The binder covers a helical face of the target and an adjoining stretch of loop and strand. The target is a HicB-like antitoxin domain-containing protein from a toxin-antitoxin system, and the binder is an antibody Fv with two chains, VH and VL.

Target sequence: MVSYTVIIETGKHNCSAYCPDLPGVIATGRTQEETFENMKSAITFHLEGLLEDNQEIPTPVSKAKTIRISRKHLCETVPA

Starting design: VH: QITLKESGPTLVKPTQTLTLTCTFSGFSRSKSARSVSWIRQPPGKALEWLASIGSKGTKLNNPSLKSRLTVTKDTSKNQVVLTMTNMDPVDTATYYCARLRRNTDGNILLMIWGQGTLVTVSS VL: DIQMTQSPSSLSTSVGDRVTITCRASQDISKYLAWYQQKPGKAPKLLIYAADKLQSGVASRFSGSGSGTDFTFTISSLQPEDVATYFCQQDLFIAPTFGQGTKLEIK

Here is the predicted structure of the unmutated complex.
């Protein structure tokens, strides 16, 4: 079992996905869900191709985290 | 040395389903299950990628044609099969299969191509 | 989808001349660009990948350059056997697209 971090970007008319640890593996779709499924296929296909040619698959080193920042906190006036 | 050859009908009527077979030779059993792409070239026009199938069977399809395409692999016969439904005269093209290689940077390299087969779609 | 536009559409030059063909992508494709040679009645042959990397077994007179949206393919000294149509191909997205081609002839 190997896990790769995937980033999904929502655009005006479609979605796209990329993987920081796998250069050049990009998928698109009409929805985030479709894009994720297409990306799963793209990554799997890519890794199969690497192994077919006796290449090592890249070690996943990227992690994603969400940081929440309060809009109220950013808008509050701080006394001098 | 791996060679690829396309086979199937050269004349198809509109609305019929096209079935093309890519056969590989010159390779051992374990290495005959390589990644393959199907590409077509209408007369005088640019190449168009149709579909790919990986060594373990993972499939990729051109989104604009996805509903019409099926790609399958028969490792026992060293074959990859493309099925394309609802053929139309605009689908007249030379159809190629090609051995696909992916490098670590994600490039798609179409290394070895079959000779191609012309499929004409007309009444 | 990403549109690939080649120029010129045809070119006629002399043996020994330097040949330059350009390819433009409708959006940034980094260096995910390949060049193919196709002779009449034959399948394409890969010459250049990753914009500037020469495929194994390809003559050193062929080269490529560029990044982003603008790419150049060069034959440093044209040989008689180089008469062919040349195509660019983007492979940044899972659905590659191809240029319309440039037909190269010798005067």
């Amino acid at each position: 079992m190997v896990s790769y971090t995937v980033i999904i970007e929502t655009g005006k008319h479609n979605c796209s996905a990329y993987c920081p640890d796998l250069p050049g593996v990009i998928a698109t779709g009409r929805t985030q869900e479709e894009t994720f499924e297409n990306m799963k296929s793209a990554i799997t296909f890519h890794l199969e191709g690497l192994l077919e040619d006796n290449q090592e698959i890249p070690t996943p080193v990227s992690k994603a985290k969400t940081i929440r920042i309060s809009r109220k906190h950013l808008c509050e006036t701080v006394p001098a | 040395q791996i060679t690829l050859k396309e086979s199937g009908p050269t004349l198809v009527k509109p609305t019929q389903t096209l079935t093309l077979t890519c056969t590989f030779s010159g390779f051992s059993r374990s290495k005959s299950a390589r990644s393959v792409s199907w590409i077509r070239q209408p007369p005088g026009k640019a190449l168009e990628w149709l579909a790919s199938i990986g060594s373990k069977g993972t499939k990729l399809n051109n989104p604009s044609l996805k509903s019409r395409l099926t790609v399958t692999k028969d490792t026992s016969k060293n074959q990859v099969v493309l099925t394309m439904t609802n053929m139309d005269p605009v689908d007249t093209a030379t159809y190629y299969c090609a051995r696909l290689r992916r490098n670590t940077d994600g490039n798609i390299l179409l290394m070895i191509w079959g000779q191609g087969t012309l499929v004409t779609v007309s009444s | 989808d990403i549109q690939m536009t080649q120029s010129p559409s045809s070119l006629s030059t002399s043996v020994g001349d330097r040949v330059t063909i350009t390819c433009r992508a409708s959006q940034d494709i980094s260096k995910y660009l390949a060049w193919y040679q196709q002779k009449p009645g034959k399948a394409p042959k890969l010459l250049i990948y990753a914009a500037d990397k020469l495929q194994s077994g390809v003559a050193s007179r062929f080269s490529g350059s560029g990044s982003g949206t603008d790419f150049t393919f060069t034959i440093s000294s044209l040989q008689p056997e180089d008469v062919a149509t040349y195509f660019c191909q983007q492979d940044l997205f899972i659905a590659p697209t191809f240029g319309q081609g440039t037909k190269l002839e010798i005067k």

Numbering runs sequentially along each chain and follows no antibody scheme. Binder residues carry VH or VL, and residues without a chain label belong to the target. At the start, VH lies over the helical face from Ser41 to Asp53, while VL meets Gly24, Ile26, Thr28 and Ala42. Each variant is made from the template, meaning the best design so far. All structures and binding effects here are computed, and none is measured.

Problem: What follows from combining VH p.Leu109Arg, VL p.Leu92Tyr and VL p.Phe93Leu? VH Leu109 has no stable target contact, VL Leu92 rests on Ile26, and VL Phe93 covers Ile26 and Thr28.

Solution: Predicted binding is essentially unchanged, and the template stays. Both new VL side chains keep the same partners, and VH Arg109 finds none. This patch seems to accept other bulky residues, at least in this combination.

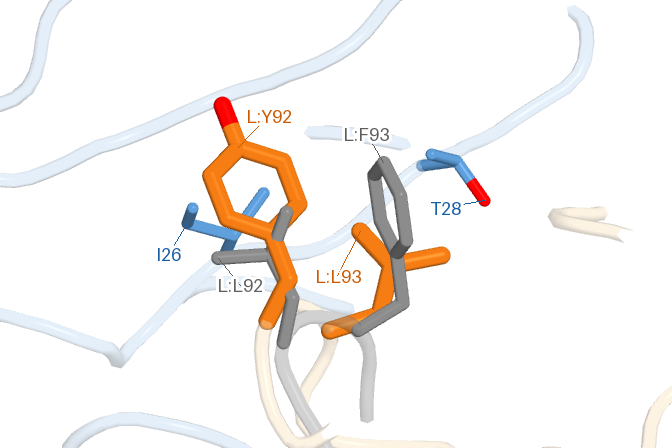
VL p.Phe93Leu and VL p.Leu92Tyr beside Ile26 and Thr28, with old side chains in gray, new ones in orange and target residues in blue. These views use one predicted model apiece and draw its polar contacts as dashes; the discussion ignores those that don't recur across predictions.

Problem: VH Arg34, in CDR-H1, lies against Glu52, forms a salt bridge with it and hydrogen bonds to its backbone. How does VH p.Arg34Lys fare?

Solution: The prediction is about level, so the edit is not kept. VH Lys34 still touches Glu52 but makes neither polar contact, suggesting that those bonds add little overall.

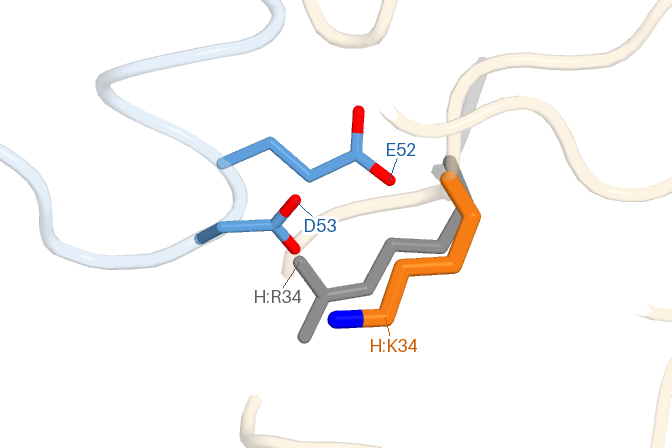
VH p.Arg34Lys next to target Glu52 and Asp53.

Problem: In CDR-H2, VH Ser55 touches Glu52 and bonds to Glu48 through its own backbone. VH Thr58 sits against Ser41, Thr44 and Phe45 and also hydrogen bonds to Glu48. What do VH p.Ser55Tyr and VH p.Thr58Asn do together?

Solution: They give a predicted loss. The variant cannot be placed reliably on the target, so its contacts are unknown. Tyrosine may crowd the loop, or asparagine may miss the packing of threonine's methyl group.

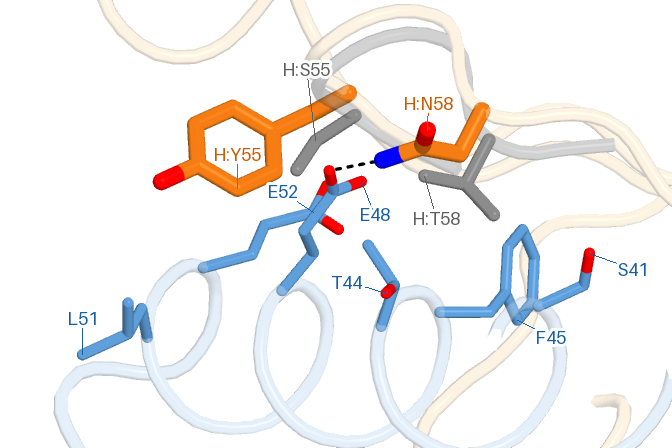
VH p.Thr58Asn and VH p.Ser55Tyr with target Ser41, Thr44, Phe45, Glu48 and Glu52.

Problem: What happens with VH p.Gly54Ile plus VH p.Gly106Ala? VH Gly54 grazes Phe45 and Glu48, while VH Gly106 brushes Pro23, Gly24 and His46.

Solution: A large predicted loss follows, with no dependable model of the complex. Glycine fits tight spaces and unusual backbone turns, so either position may be unable to take a side chain.

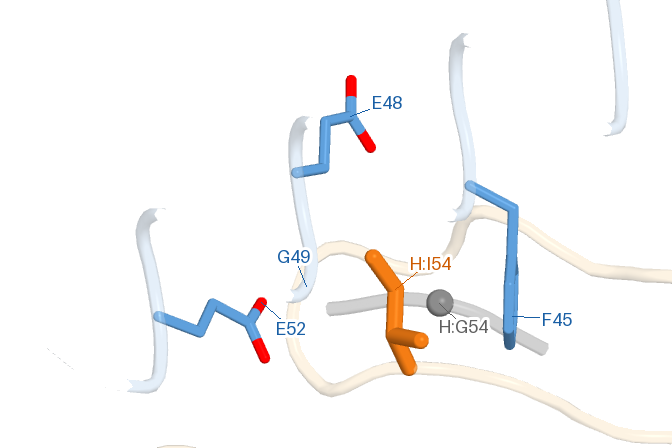
VH p.Gly54Ile near target Phe45, Glu48, Gly49 and Glu52.

Problem: VH Arg102 leans on Phe45 and His46 and hydrogen bonds to the latter. VH Gly57 just reaches Glu48, and VH Asn103 skims His46 and Leu50. What comes of VH p.Gly57Thr, VH p.Arg102Gln and VH p.Asn103Glu?

Solution: The result is a predicted loss, and the binding geometry is uncertain. Shortening the arginine could cost CDR-H3 its hold on the helix, though either other edit could be responsible.

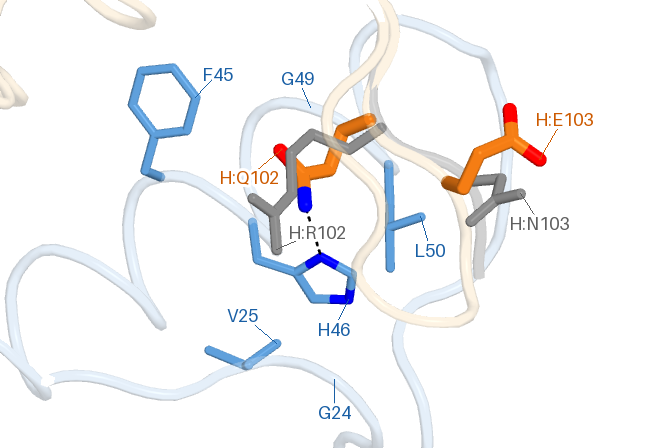
VH p.Arg102Gln and VH p.Asn103Glu around target Phe45, His46, Gly49 and Leu50.

Problem: VH Ser52 contacts Phe45, and VL Leu92 contacts Ile26. How does the design respond to VH p.Ser52Ala with VL p.Leu92Thr?

Solution: It shows a predicted loss, with no trustworthy placement to inspect. Threonine may cover Ile26 less well than leucine does, or the serine hydroxyl may help shape CDR-H2.

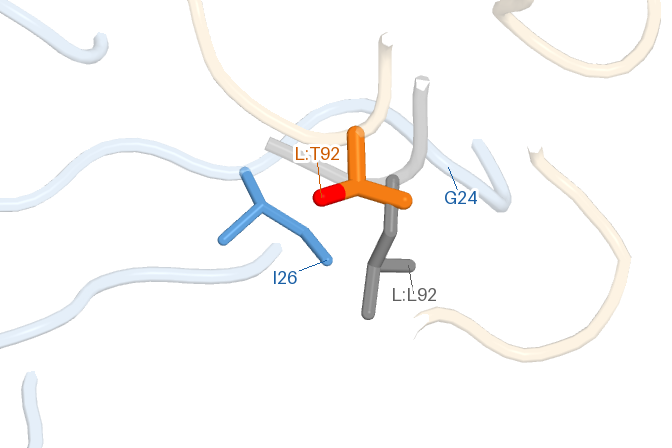
VL p.Leu92Thr beside target Gly24 and Ile26.

Problem: VH Arg101, in CDR-H3, rests against Asp53 and forms a salt bridge with it. What is the effect of VH p.Arg101Lys?

Solution: This is a predicted gain, and the variant becomes the template. VH Lys101 touches Asp53 without the salt bridge. Gly24 gains a backbone hydrogen bond with VH Asp105 and packing from VL Leu92. Meanwhile VH Arg34 loses its packing and salt bridge with Glu52, and VH Leu100 eases off Phe45. Lysine keeps the charge with a smaller tip, which may let the loops settle better around Gly24.

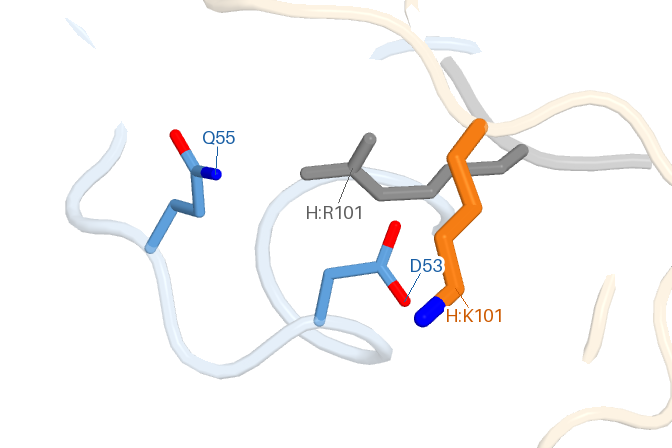
VH p.Arg101Lys with target Asp53 and Gln55.

Problem: In this template, VH Arg102 only brushes Leu50, and VL Ile94 lies against Ala42. Where do VH p.Arg102Lys and VL p.Ile94Val lead?

Solution: Together they bring a predicted gain, and both are carried forward. VH Lys102 lies along His46 and Gly49, hydrogen bonds to His46 and uses its backbone to bond with target Gln55. VL Val94 makes a backbone-to-backbone hydrogen bond with Ile26. VH Arg34 regains its hold on Glu52, while VH Asp105 loses its bond to Gly24. The smaller valine may let the backbones approach, and lysine may fit the helix better, but their contributions cannot be separated.

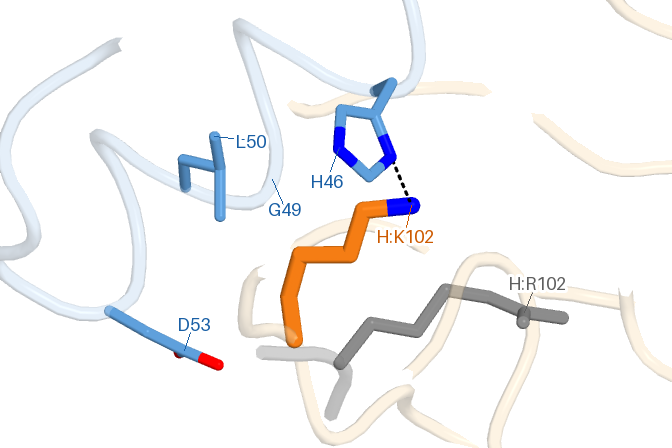
VH p.Arg102Lys among target His46, Gly49, Leu50 and Asp53.

Problem: What results from VH p.Ser52Gly, VH p.Leu60Asn and VH p.Ile108Leu? VH Ser52 meets Phe45, VH Leu60 covers Ser41 and Phe45, and VH Ile108 grazes Phe45.

Solution: A loss is predicted. VH Gly52 hardly reaches Phe45, VH Asn60 keeps Phe45 but drops Ser41, and VH Leu108 has no lasting contact. A thinner, more polar lining probably suits the aromatic ring less well.

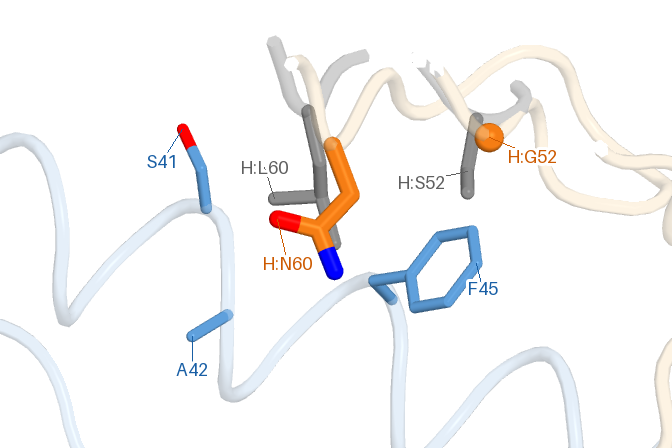
VH p.Leu60Asn and VH p.Ser52Gly facing target Ser41, Ala42 and Phe45.

Problem: VH Leu100 touches Phe45 in the template, VH Lys102 engages target His46, Gly49 and Gln55, and VL Tyr32 of CDR-L1 covers Pro23 and Gly24. What about VH p.Leu100Ile, VH p.Lys102Trp and VL p.Tyr32Met?

Solution: The predicted loss is large. VH Ile100 keeps Phe45, and VH Trp102 spreads over Phe45, His46 and Gly49, its backbone bonding to target Asp53 and Gln55. However, the hydrogen bond to His46 goes, VL Met32 has no stable contact, and VL Leu92 and VL Val94 both lose backbone bonds to Ile26. Extra contact on the helix apparently cannot make up for a loosened VL side.

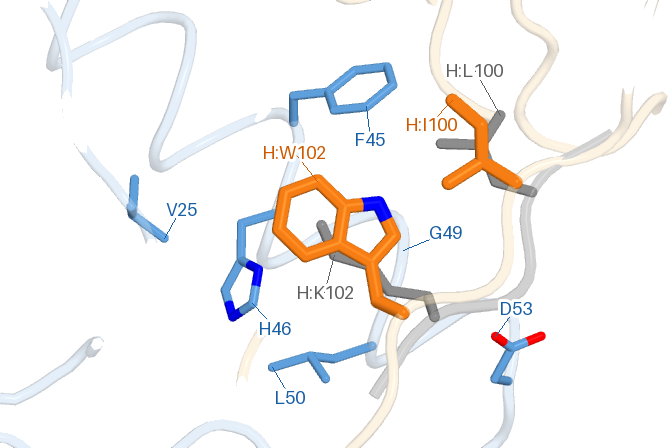
VH p.Lys102Trp and VH p.Leu100Ile near target Phe45, His46, Gly49 and Asp53.

Problem: VL Phe93, in CDR-L3, spans Ile26 and Thr28. What does VL p.Phe93Leu do alone?

Solution: It produces a predicted loss. VL Leu93 reaches only Ile26, and the flanking backbone bonds from VL Leu92 and VL Val94 to Ile26 disappear. The ring probably steadies this pairing. The same edit was tolerated earlier with other edits on a different template, so its cost seems to depend on context.

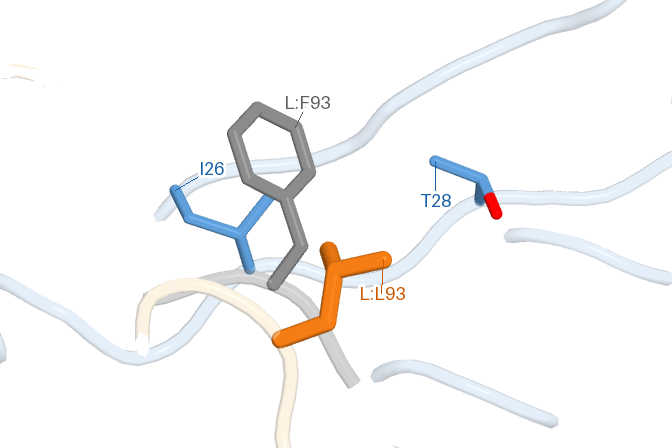
VL p.Phe93Leu against target Ile26 and Thr28.

Problem: VH Lys56 touches Glu48 and bonds to it through its own backbone. What if VH p.Lys56Arg accompanies VL p.Phe93Leu, which replaces the ring over Ile26 and Thr28?

Solution: Again the outcome is a predicted loss. VH Arg56 repeats the lysine's contacts, and VL Tyr32 gains a bond to the Gly24 backbone. VL Leu93 misses Thr28, VL Leu92 leaves Gly24, and both backbone bonds to Ile26 vanish. The resemblance to the single edit points to the missing ring.

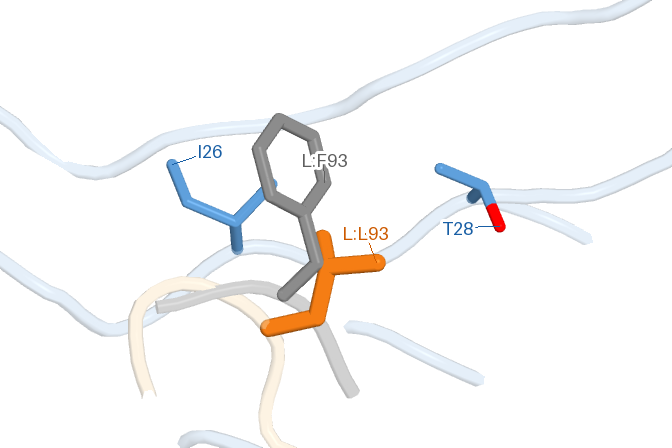
VL p.Phe93Leu in this variant, with target Ile26 and Thr28.

Problem: How do VH p.Thr58Gly and VH p.Leu60Ile perform? Both original residues lie against Ser41 and Phe45, and VH Thr58 also touches Thr44 and hydrogen bonds to Glu48.

Solution: The pair causes a large predicted loss. VH Gly58 offers only a backbone bond to Glu48, and VH Ile60 meets Ala42 and Phe45. New hydrogen bonds join VH Ser55 to Glu52 and VH Lys59 to Ser41, but VH Arg34 loses its Glu52 salt bridge and VL loses its packing against Gly24. Stripping contact from the helix likely shifts the whole Fv.

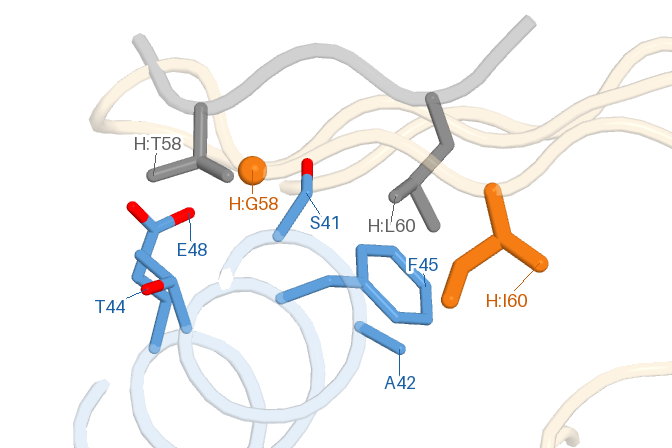
VH p.Thr58Gly and VH p.Leu60Ile over target Ser41, Ala42, Thr44, Phe45 and Glu48.

Problem: VH Gly54 skims Phe45 and Glu48, and VL Tyr32 rests on Pro23 and Gly24. What is expected from VH p.Gly54Lys with VL p.Tyr32Gln?

Solution: There is a large predicted loss, and the complex cannot be modelled with confidence. Lysine may not fit against the helix, and glutamine lacks tyrosine's broad ring. Each position has now figured in two large losses, though never alone.

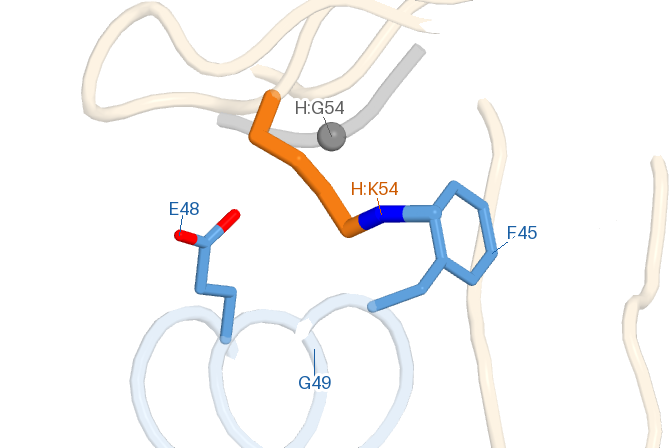
VH p.Gly54Lys beside target Phe45, Glu48 and Gly49.

Problem: What happens under VH p.Leu60Gln and VH p.Gly106Ser? VH Leu60 sits on Ser41 and Phe45, while VH Gly106 lightly touches His46.

Solution: This variant also suffers a large predicted loss and has no reliable placement. A polar amide beside Phe45, or a side chain on the CDR-H3 glycine, could each disturb the fit.

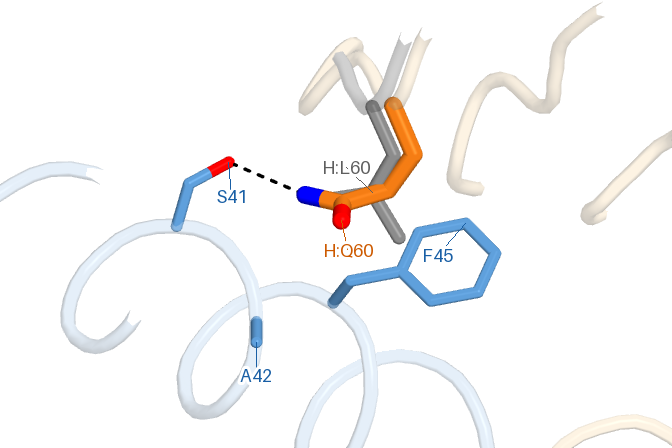
VH p.Leu60Gln next to target Ser41, Ala42 and Phe45.

Problem: VH Arg34 touches Glu52, bonds to its backbone and forms salt bridges with Glu52 and Asp53. VH Asn103 grazes target His46, Leu50 and Gln55, while VL Gln55, in CDR-L2, has no stable contact. How do VH p.Arg34Gly, VH p.Asn103Asp and VL p.Gln55Glu fare?

Solution: They yield a predicted gain, and all three enter the template. VH Gly34 scarcely reaches Glu52, VH Asp103 brushes His46 and Leu50, and VL Glu55 finds no partner. VH Ser55 and VL Tyr32 gain hydrogen bonds to the backbones of Glu48 and Gly24, respectively. VH Ser35 loses its bonds to Glu52, and VH Leu100 its packing against Phe45. These contacts do not clearly explain the gain, but the arginine's salt bridges appear dispensable.

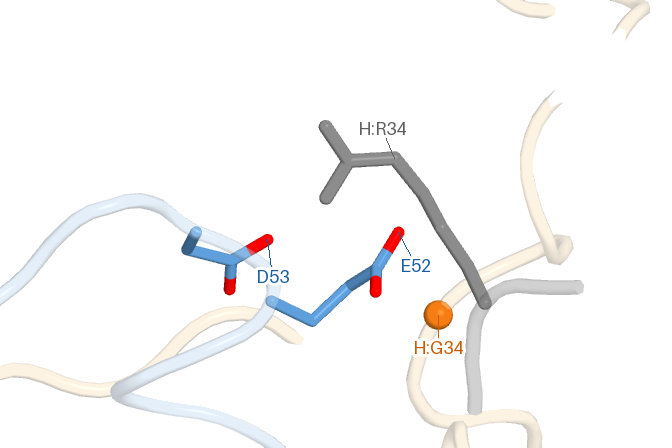
VH p.Arg34Gly near target Glu52 and Asp53.

Problem: VH Leu60 covers Ser41 and Phe45, VH Arg99 just reaches Asp53, and VL Val94 pairs its backbone with that of Ile26. What comes of VH p.Leu60Ile, VH p.Arg99Lys and VL p.Val94Ile?

Solution: These conservative edits add up to a large predicted loss. VH Ile60 keeps both partners, VH Lys99 forms a salt bridge with Glu52, and VH Ser35 bonds to Glu52 again. VL Ile94 trades the Ile26 backbone bond for contact with Ala42. That trade may be costly, or isoleucine's branching may fit poorly at VH 60, and a role for the lysine cannot be excluded.

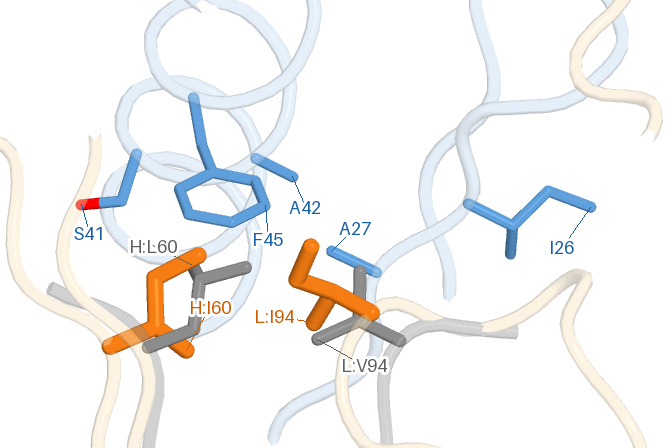
VH p.Leu60Ile and VL p.Val94Ile with target Ile26, Ser41, Ala42 and Phe45.

The best design overall carries VH p.Arg34Gly, VH p.Arg101Lys, VH p.Arg102Lys, VH p.Asn103Asp, VL p.Gln55Glu and VL p.Ile94Val. It shows a large predicted gain over the start, and its interface is modelled with moderate confidence.

Final design: VH: QITLKESGPTLVKPTQTLTLTCTFSGFSRSKSAGSVSWIRQPPGKALEWLASIGSKGTKLNNPSLKSRLTVTKDTSKNQVVLTMTNMDPVDTATYYCARLKKDTDGNILLMIWGQGTLVTVSS VL: DIQMTQSPSSLSTSVGDRVTITCRASQDISKYLAWYQQKPGKAPKLLIYAADKLESGVASRFSGSGSGTDFTFTISSLQPEDVATYFCQQDLFVAPTFGQGTKLEIK

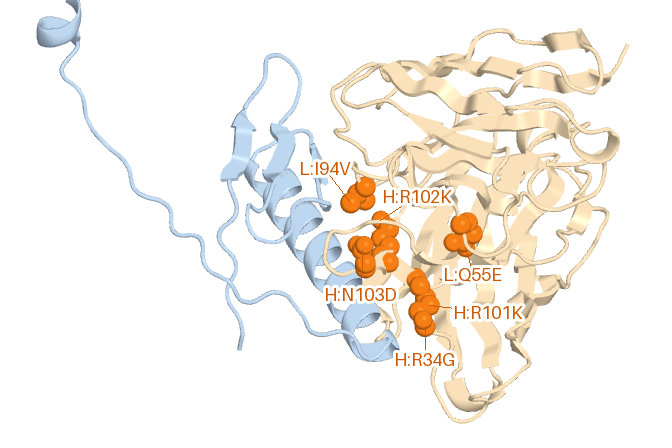
The whole final complex, with the target in pale blue, the binder in pale orange and side chains that differ from the start as orange spheres.

On the target's helix, the predictions favor close packing around Phe45 and hydrogen bonds to Glu48. VH Ser35, VH Ser52, VH Thr58 and VH Leu60 surround the ring, while VH Ser55, VH Lys56 and VH Thr58 hold Glu48, partly through backbone atoms. Threonine at VH 58 supplies both packing and a hydroxyl, and every variant replacing the nonpolar VH Leu60 shows a predicted loss, though always alongside other edits. In CDR-H3, lysine is favored over arginine at VH 101, beside Asp53. Support for VH Lys102 is weaker, since it arrives with another edit and is not among the final design's main contacts, where VH Thr104 meets Leu50.

On the target's loop and strand, the predictions favor backbone pairing with Ile26. That goes with leucine at VL 92, an aromatic ring at VL 93 reaching Thr28 and a compact valine at VL 94, while VL Tyr32 covers Gly24.

The changes to avoid, by these predictions, are those that thin the packing around Phe45, break the pairing with Ile26 or, judging from combined edits, add side chains at VH Gly54 and VH Gly106. Salt bridges to Glu52 and Asp53 are a poor guide to predicted binding here, and the best design does without them.